# Nanobody changes against a 4Fe-4S ferredoxin-type domain-containing protein

The site on this 4Fe-4S ferredoxin-type domain-containing protein is chemically mixed. Lysines crowd its strands and loops, with glutamates, isoleucines and glycines among them, so a binder must accommodate both signs of charge as well as nonpolar surface. All structures and outcomes here are predictions, and none has been tested by experiment.

Target, possibly one domain of the protein: MPKKRYKIEYDPQACIGAGPCAAVSPEQWYLDEQRKAHAKGGIKNKATGHEILECDEAELDEHMNAAVSCPVQVIKIFDQETGKQLV

Starting nanobody: DVQLVESGGGLVNPGGSLRLSCAASGRLFKHSTMGWFRQAPGKEREFVVAIDSDGTTFDAVSLEGRFTISRDNAKNTVYLQINSLRPEDTAVYYCASVYGSFESGLRPASEYDYWGQGTLVTVSS

The two are predicted to dock like this:
Amino acid sequence: MPKKRYKIEYDPQACIGAGPCAAVSPEQWYLDEQRKAHAKGGIKNKATGHEILECDEAELDEHMNAAVSCPVQVIKIFDQETGKQLV
Amino acid sequence: DVQLVESGGGLVNPGGSLRLSCAASGRLFKHSTMGWFRQAPGKEREFVVAIDSDGTTFDAVSLEGRFTISRDNAKNTVYLQINSLRPEDTAVYYCASVYGSFESGLRPASEYDYWGQGTLVTVSS
């Protein structure tokens, strides 16, 4: 799979309840059995506990919607081409 | 030239555990990122776990922590411990490697340079 332009980084420890993320963007976000939110296809960095994934333009809006629905700093989105943090 | 050889696959009961091994040739093993991928019948190959050269591990969140990777640089070997096996874990498991060390768990399968032949894990239903 080719490298995608956007990187999403999510700290599940900072998320108290994750209903808004999954409710707003259910095609990209889901709740596990303990009602913790996760992005589909996420990969956990076991050293930091953060969950990371990449997406292209097709999924970007849904991840942006999830990010603005949750507290600041829970979901971060980076444009890997420019290095700019979008949220 | 790097060769990767998986072993340890077989038929197992649900709820059980299985440990897969991947023996690597070559002197660059300790500077390589090692990963495990799997492919179930009729599905695309998916990422399971990876370990970079500094020992940082990455796992697919959807697999709920049931898959653990480790490496033994003295033996040039990578292991995959699979716990709480479920019928949906049935797949061919592949070991893969690429030179480098960073958040390489994010790297797609196409960025791994070397692949093993795969080992079949079948979980009875």

Numbering is sequential along each chain rather than by an antibody scheme, and residues belong to the binder unless marked as the target's. At the start, CDR2 and framework residues F47 and V61 lie against the target segment around I43 to K46, while CDR3 reaches target M1, K7, I52 and L53. The starting design is the first lead, and each mutant is made from and compared with the current lead.

1. T56I/D59E, both in CDR2, is computed to be favorable. E59 keeps the backbone hydrogen bond to target K44 and the salt bridge to target K46, and its extra methylene may explain its added packing against that lysine. I56, like the threonine, only grazes target N45 and A47. Elsewhere L106 gains contact with target I43, while F58 leaves target I52 and E103 loses its salt bridge to target K7. Neither change is isolated, and both are carried forward.

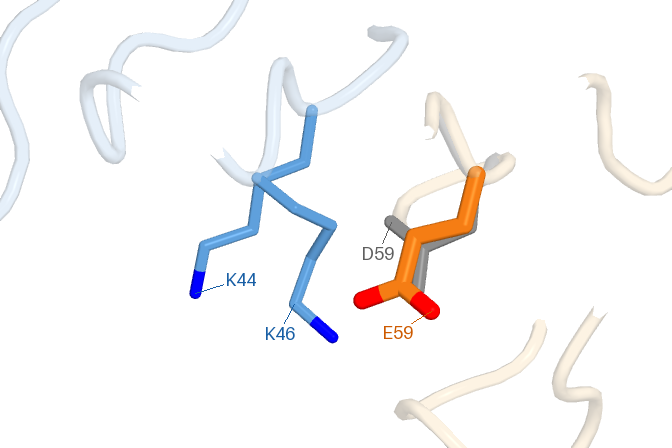
D59E beside target K44 and K46, with the old side chain gray, the new one orange and target residues blue. Dashes in these pictures mark polar contacts in a single prediction; a bond that most other predictions lack is treated as absent in the text.

2. E59Y/S104T underperforms in silico. The tyrosine keeps the backbone hydrogen bond and rests against target K44 and K46, but has no charge for the salt bridge. In CDR3, T104 is as marginal a contact as the serine was, and R107 comes near the like charge of target K3. Aromatic packing may be a poor exchange for the ion pair.

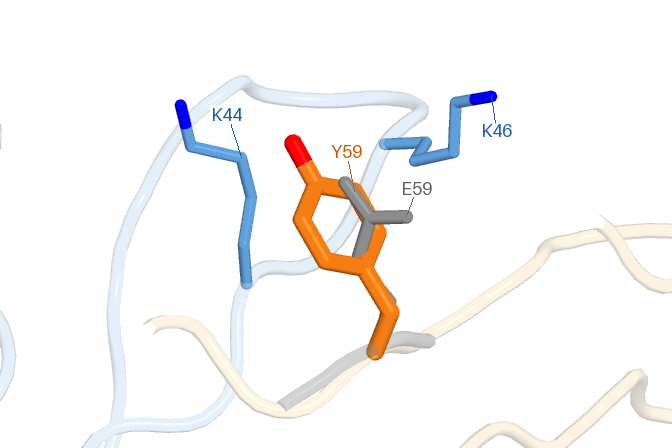
E59Y with target K44 and K46.

3. With G105W/P108R in CDR3, the modelled interface improves. Glycine only brushed target I43, whereas tryptophan lies against target K3, a lysine whose long aliphatic stem suits a broad ring. Proline had no stable contact in the current lead, whereas arginine hydrogen-bonds to the backbone of target P2 and forms a salt bridge with target E54. L106 loses several packing contacts, but F102 meets target I43 and R107 hydrogen-bonds to the backbone of target G41. The pair joins the lead and shares the credit.

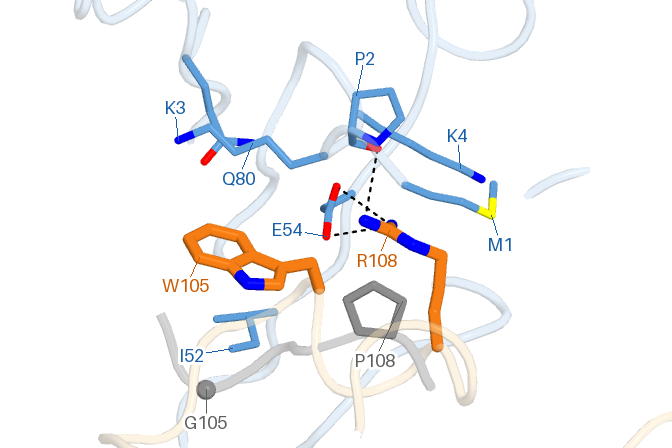
P108R and G105W with target M1, P2, K3, K4, I52, E54 and Q80.

4. F58Y/Y112W is computed to be unfavorable. In CDR2, Y58 sits against target I43 and N45 just as phenylalanine did, and CDR3 position 112 has no lasting target contact with either ring. The contacts do not explain this result.

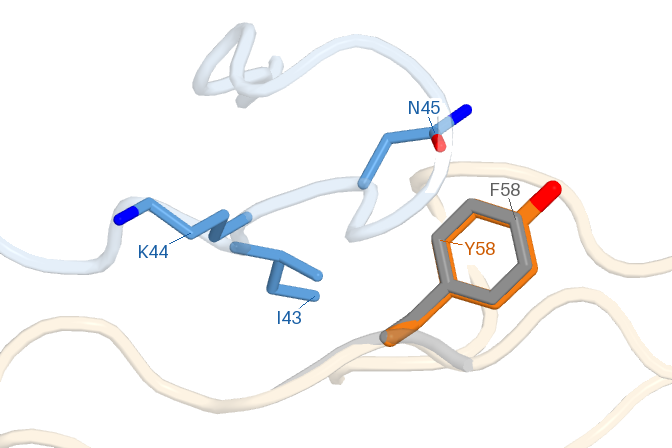
F58Y with target I43, K44 and N45.

5. R107K/E111V, both in CDR3, underperforms by a wide margin in silico. The complex cannot be placed reliably, so only the old contacts can be read. R107 lay against target G41 and I43 and hydrogen-bonded to the glycine's backbone, while E111 hydrogen-bonded to the backbone of target M1. Lysine keeps the charge without the flat guanidinium group, and valine has no polar side chain. Either loss could matter.

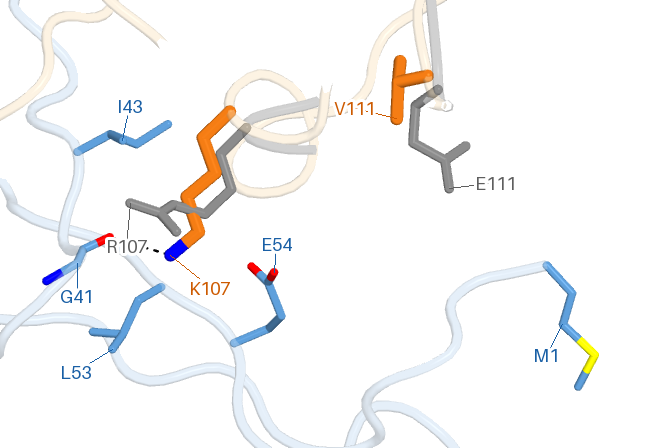
R107K and E111V with target M1, G41, I43, L53 and E54.

6. F102E/S110D, also in CDR3, outperforms the current lead in silico. Position 102 trades packing on target I43 for a salt bridge with target K7. Its neighbor E103 regains its own salt bridge to that lysine, packs against it and hydrogen-bonds to target N45. D110 hydrogen-bonds to the backbone of target M1, which serine only skimmed. Added negative charge plausibly suits this lysine-rich end of the target, and both changes are kept.

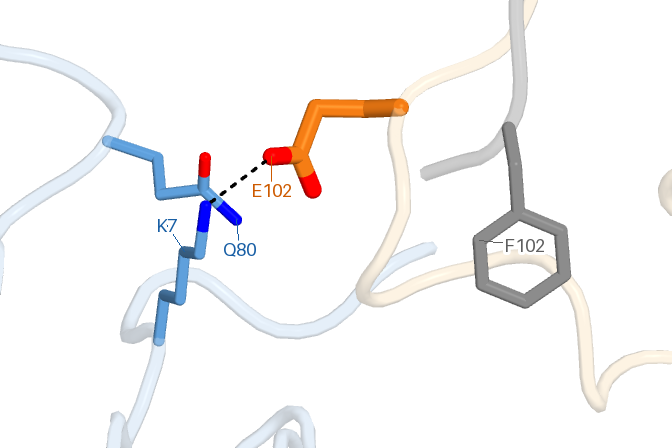
F102E with target K7 and Q80, the old binder laid onto the new pose.

7. With L106I/R107L, the modelled interface deteriorates sharply. Position 106 is at the fringe of target I43 before and after. L107 still packs against that isoleucine but loses the hydrogen bond and packing to target G41. Target K7 also loses its salt bridge with E102 and its packing with E103 and S104. The arginine may help hold the whole loop in position.

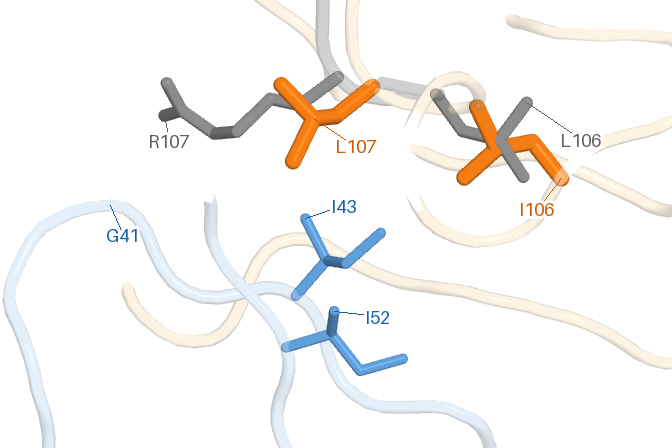
R107L and L106I with target G41, I43 and I52.

8. T57E/W105E is computed to be unfavorable. In CDR2, E57 keeps the backbone hydrogen bond to target K46 and adds packing and a salt bridge there. E105 pairs with target K3 but also approaches the like charge of target E54. F58 loses target I43, and the E102 salt bridge to target K7 disappears. New ion pairs apparently do not repay the disturbance around them.

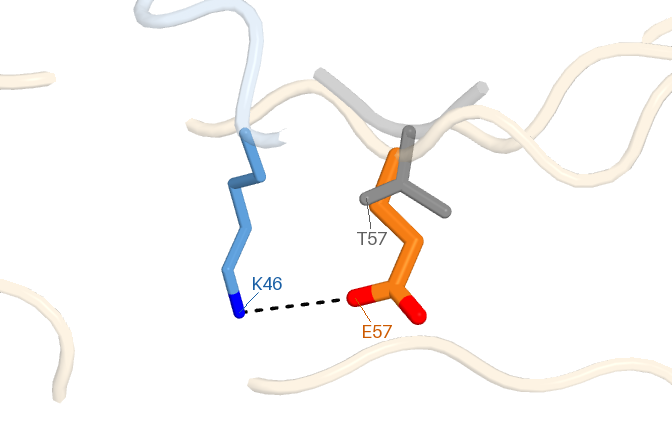
T57E with target K46.

9. S104R/R107D falls far short of the current lead in silico. S104 packed on target K7 and hydrogen-bonded to target Q80, whereas R104 finds no consistent partner. D107 still touches target I43 but loses target G41, as expected of a short acid that cannot donate a side-chain hydrogen bond. Both E102 and E103 lose their salt bridges to target K7.

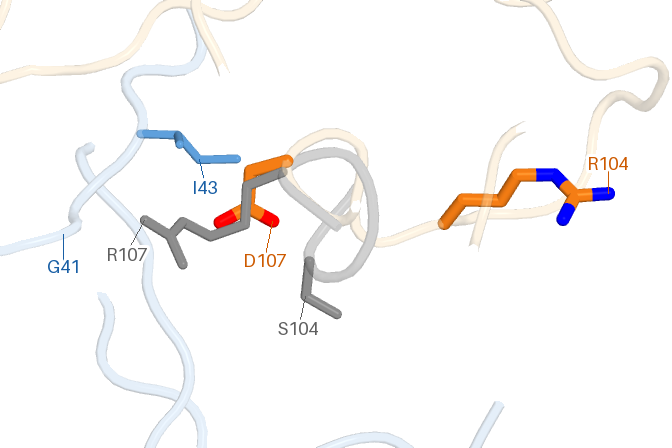
S104R and R107D with target G41 and I43, the old binder laid onto the new pose.

10. With E59D/W105T, the modelled interface deteriorates. D59 retains the backbone hydrogen bond to target K44 and the salt bridge to target K46, but no longer packs on the latter. T105 still meets target K3, with a much smaller side chain. E102 switches from target K7 to K3, and S104 loses its hydrogen bond to target Q80. Both changes keep a partner while offering less surface, which may account for the decline.

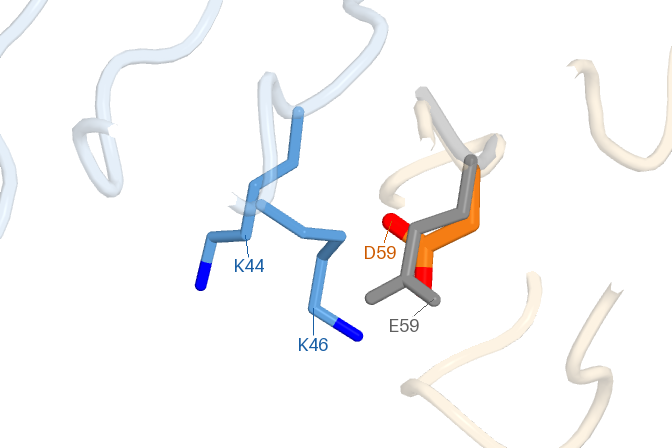
E59D with target K44 and K46.

11. R108K/D110N is computed to be strongly unfavorable. K108 preserves the salt bridge with target E54, yet loses arginine's hydrogen bonds to the backbone of target M1 and P2 and its packing on target M1 and K3. Both K108 and R107 now sit near the like charge of target K4. Neutral N110 lets go of target M1. Pairing with target E54 seems insufficient once the hold on the target's N-terminus is gone.

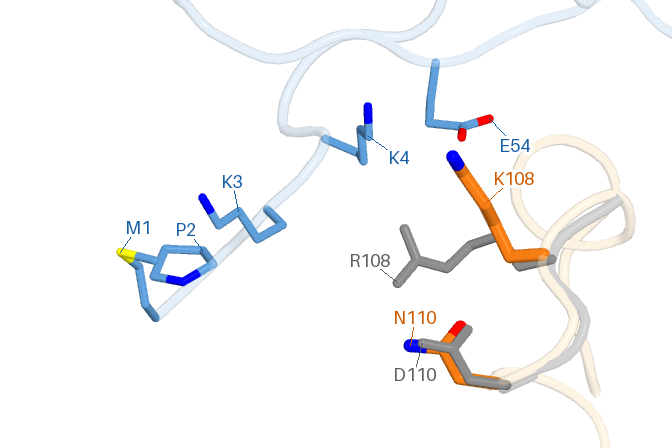
R108K and D110N with target M1, P2, K3, K4 and E54.

12. T57S/R107T underperforms badly in silico. S57 keeps the backbone hydrogen bond to target K46 and even adds packing. T107 touches target I43 but no longer reaches target G41, and contacts from E102, E103 and S104 to target K7 are lost. The resemblance to mutants 7 and 9 points toward position 107, although it never changes alone.

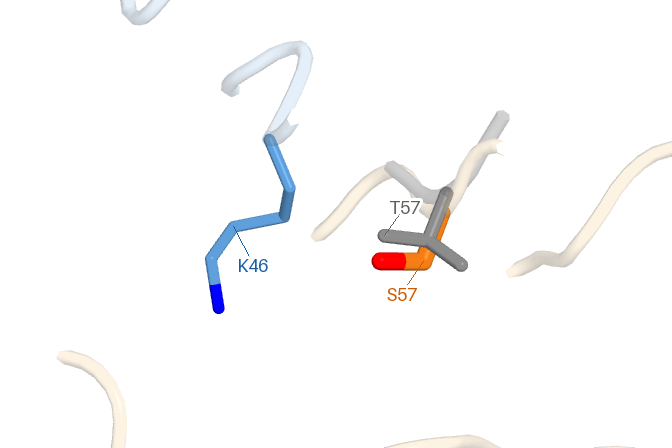
T57S with target K46.

13. S104R/W105S is computed to be unfavorable. This time R104 is well engaged, packing on target K3, K7 and Q80, hydrogen-bonding to the backbone of target K4 and pairing with target E54. However, it brings positive charge close to target K3, which S105 now scarcely reaches. E102 loses its salt bridge to target K7, and F58 leaves target I43. A well-connected new side chain need not improve the interface as a whole.

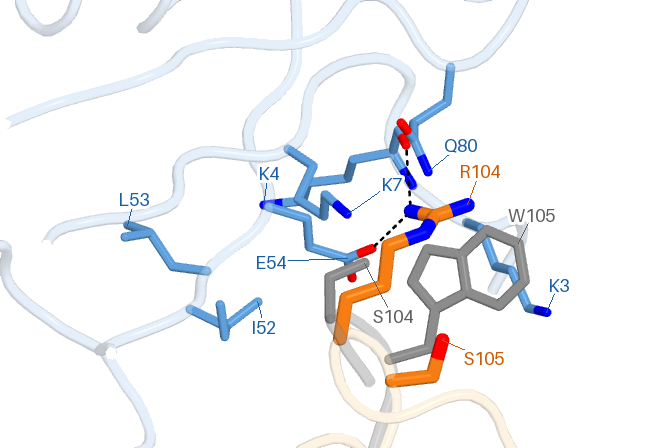
S104R and W105S with target K3, K4, K7, I52, L53, E54 and Q80.

14. With W105T/R108D, the modelled interface deteriorates severely. T105 only skims target K3 and E54. D108 retains just a faint contact with target M1, giving up the backbone hydrogen bonds and the salt bridge to target E54. S104 shifts its hydrogen bond from target Q80 to E54, and E102 moves from target K7 to K3. W105T also appears in the milder mutant 10, which suggests that the charge reversal at 108 is costly.

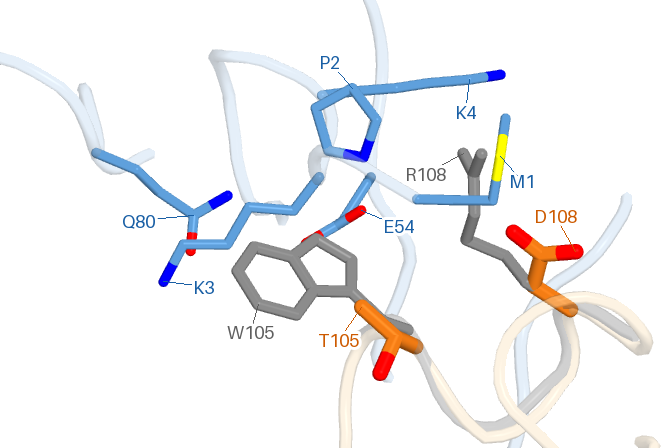
R108D and W105T with target M1, P2, K3, K4, E54 and Q80.

15. E59Y/R108Q is computed to be highly unfavorable. Y59 again keeps the backbone hydrogen bond and loses the salt bridge to target K46. Q108, shorter than arginine and neutral, loses the target's N-terminus and hardly meets target E54. R107 takes over that salt bridge but stops packing on target G41, and E102 parts from target K7. One arginine apparently cannot cover both roles.

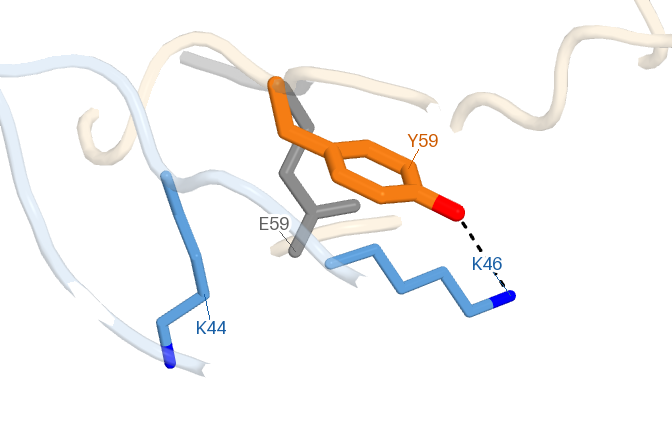
E59Y with target K44 and K46.

16. E103R/R108G underperforms heavily in silico. E103 packed on target K7 and I52, paired with the lysine and hydrogen-bonded to target N45. R103, with the opposite charge, only brushes target N45. Glycine at 108 has no side chain to replace the arginine's contacts, and E102 and S104 also lose target K7. D110 gains packing on target M1, seemingly little compensation for losing both anchors.

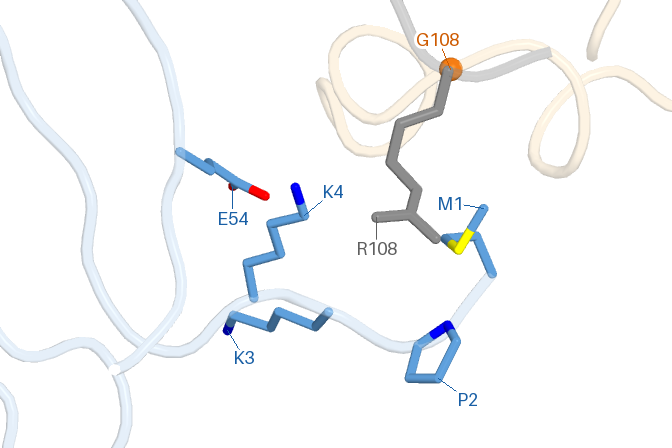
R108G with target M1, P2, K3, K4 and E54.

17. With F58H/E103M, the modelled interface deteriorates greatly. No dependable pose emerges. Histidine puts a smaller, more polar ring where F58 rested against target I43 and N45, and methionine removes the carboxylate that engaged target K7. Either loss could contribute.

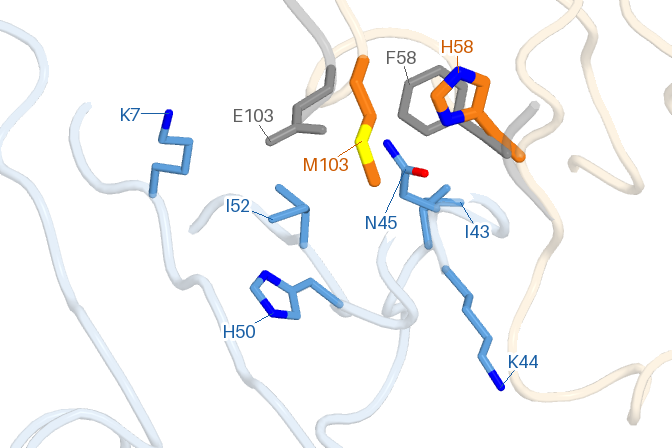
E103M and F58H with target K7, I43, K44, N45, H50 and I52.

18. I56H/S104D is computed to be very unfavorable. The pose is again too uncertain to read. In the current lead, I56 packs on target A47, and S104 contacts target K7 and Q80. Histidine may suit the alanine less well, and aspartate would add another acid beside E102 and E103, but the cause is unresolved.

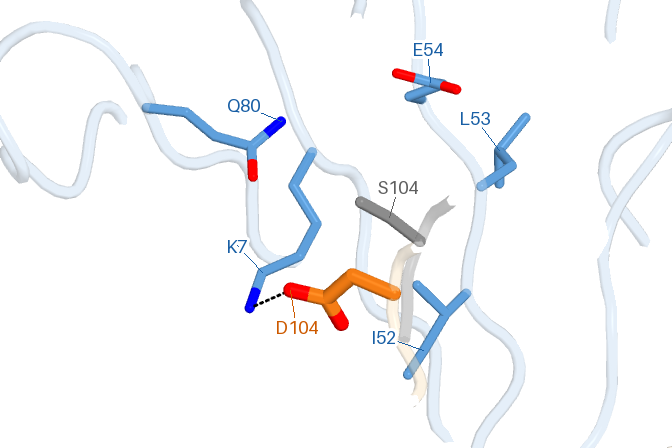
S104D with target K7, I52, L53, E54 and Q80.

The best design overall is mutant 6, which carries T56I/D59E/F102E/G105W/P108R/S110D. It far outperforms the start in silico, and its interface is predicted with confidence.

Final nanobody: DVQLVESGGGLVNPGGSLRLSCAASGRLFKHSTMGWFRQAPGKEREFVVAIDSDGITFEAVSLEGRFTISRDNAKNTVYLQINSLRPEDTAVYYCASVYGSEESWLRRADEYDYWGQGTLVTVSS

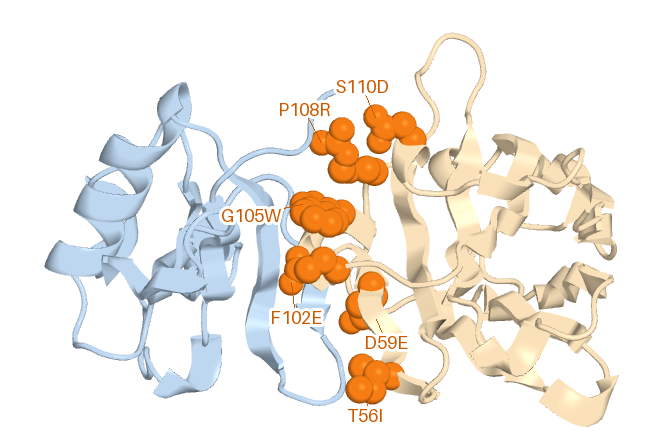
The whole final complex, with the target pale blue, the binder pale orange and side chains that differ from the start as orange spheres.

Every mutant combines changes, so preferences at single positions are inferences. Along the target segment from G42 to A47, the predictions favor backbone hydrogen bonds from T57, E59 and V61, with nonpolar packing from F47, I56, F58 and V61. Glutamate at 59 offers both charge and packing to target K46. The framework residues F47 and V61 are never varied.

In CDR3, the predictions favor acids at 102 and 103 for target K7, a small serine at 104 for target Q80, a broad tryptophan at 105 against target K3, and acids at 110 and 111 near target M1 and K3. Despite the target's many lysines, they most consistently favor arginine at 107, reaching the backbone of target G41, and at 108, linking the target's N-terminal backbone to its E54. Every mutant that replaces either arginine fares far worse in silico, even with lysine.

The predictions therefore argue against replacing those arginines, removing the acid at 59 or 103, shrinking W105 or enlarging S104. They also discourage adding salt bridges that disturb the existing contacts with target K7.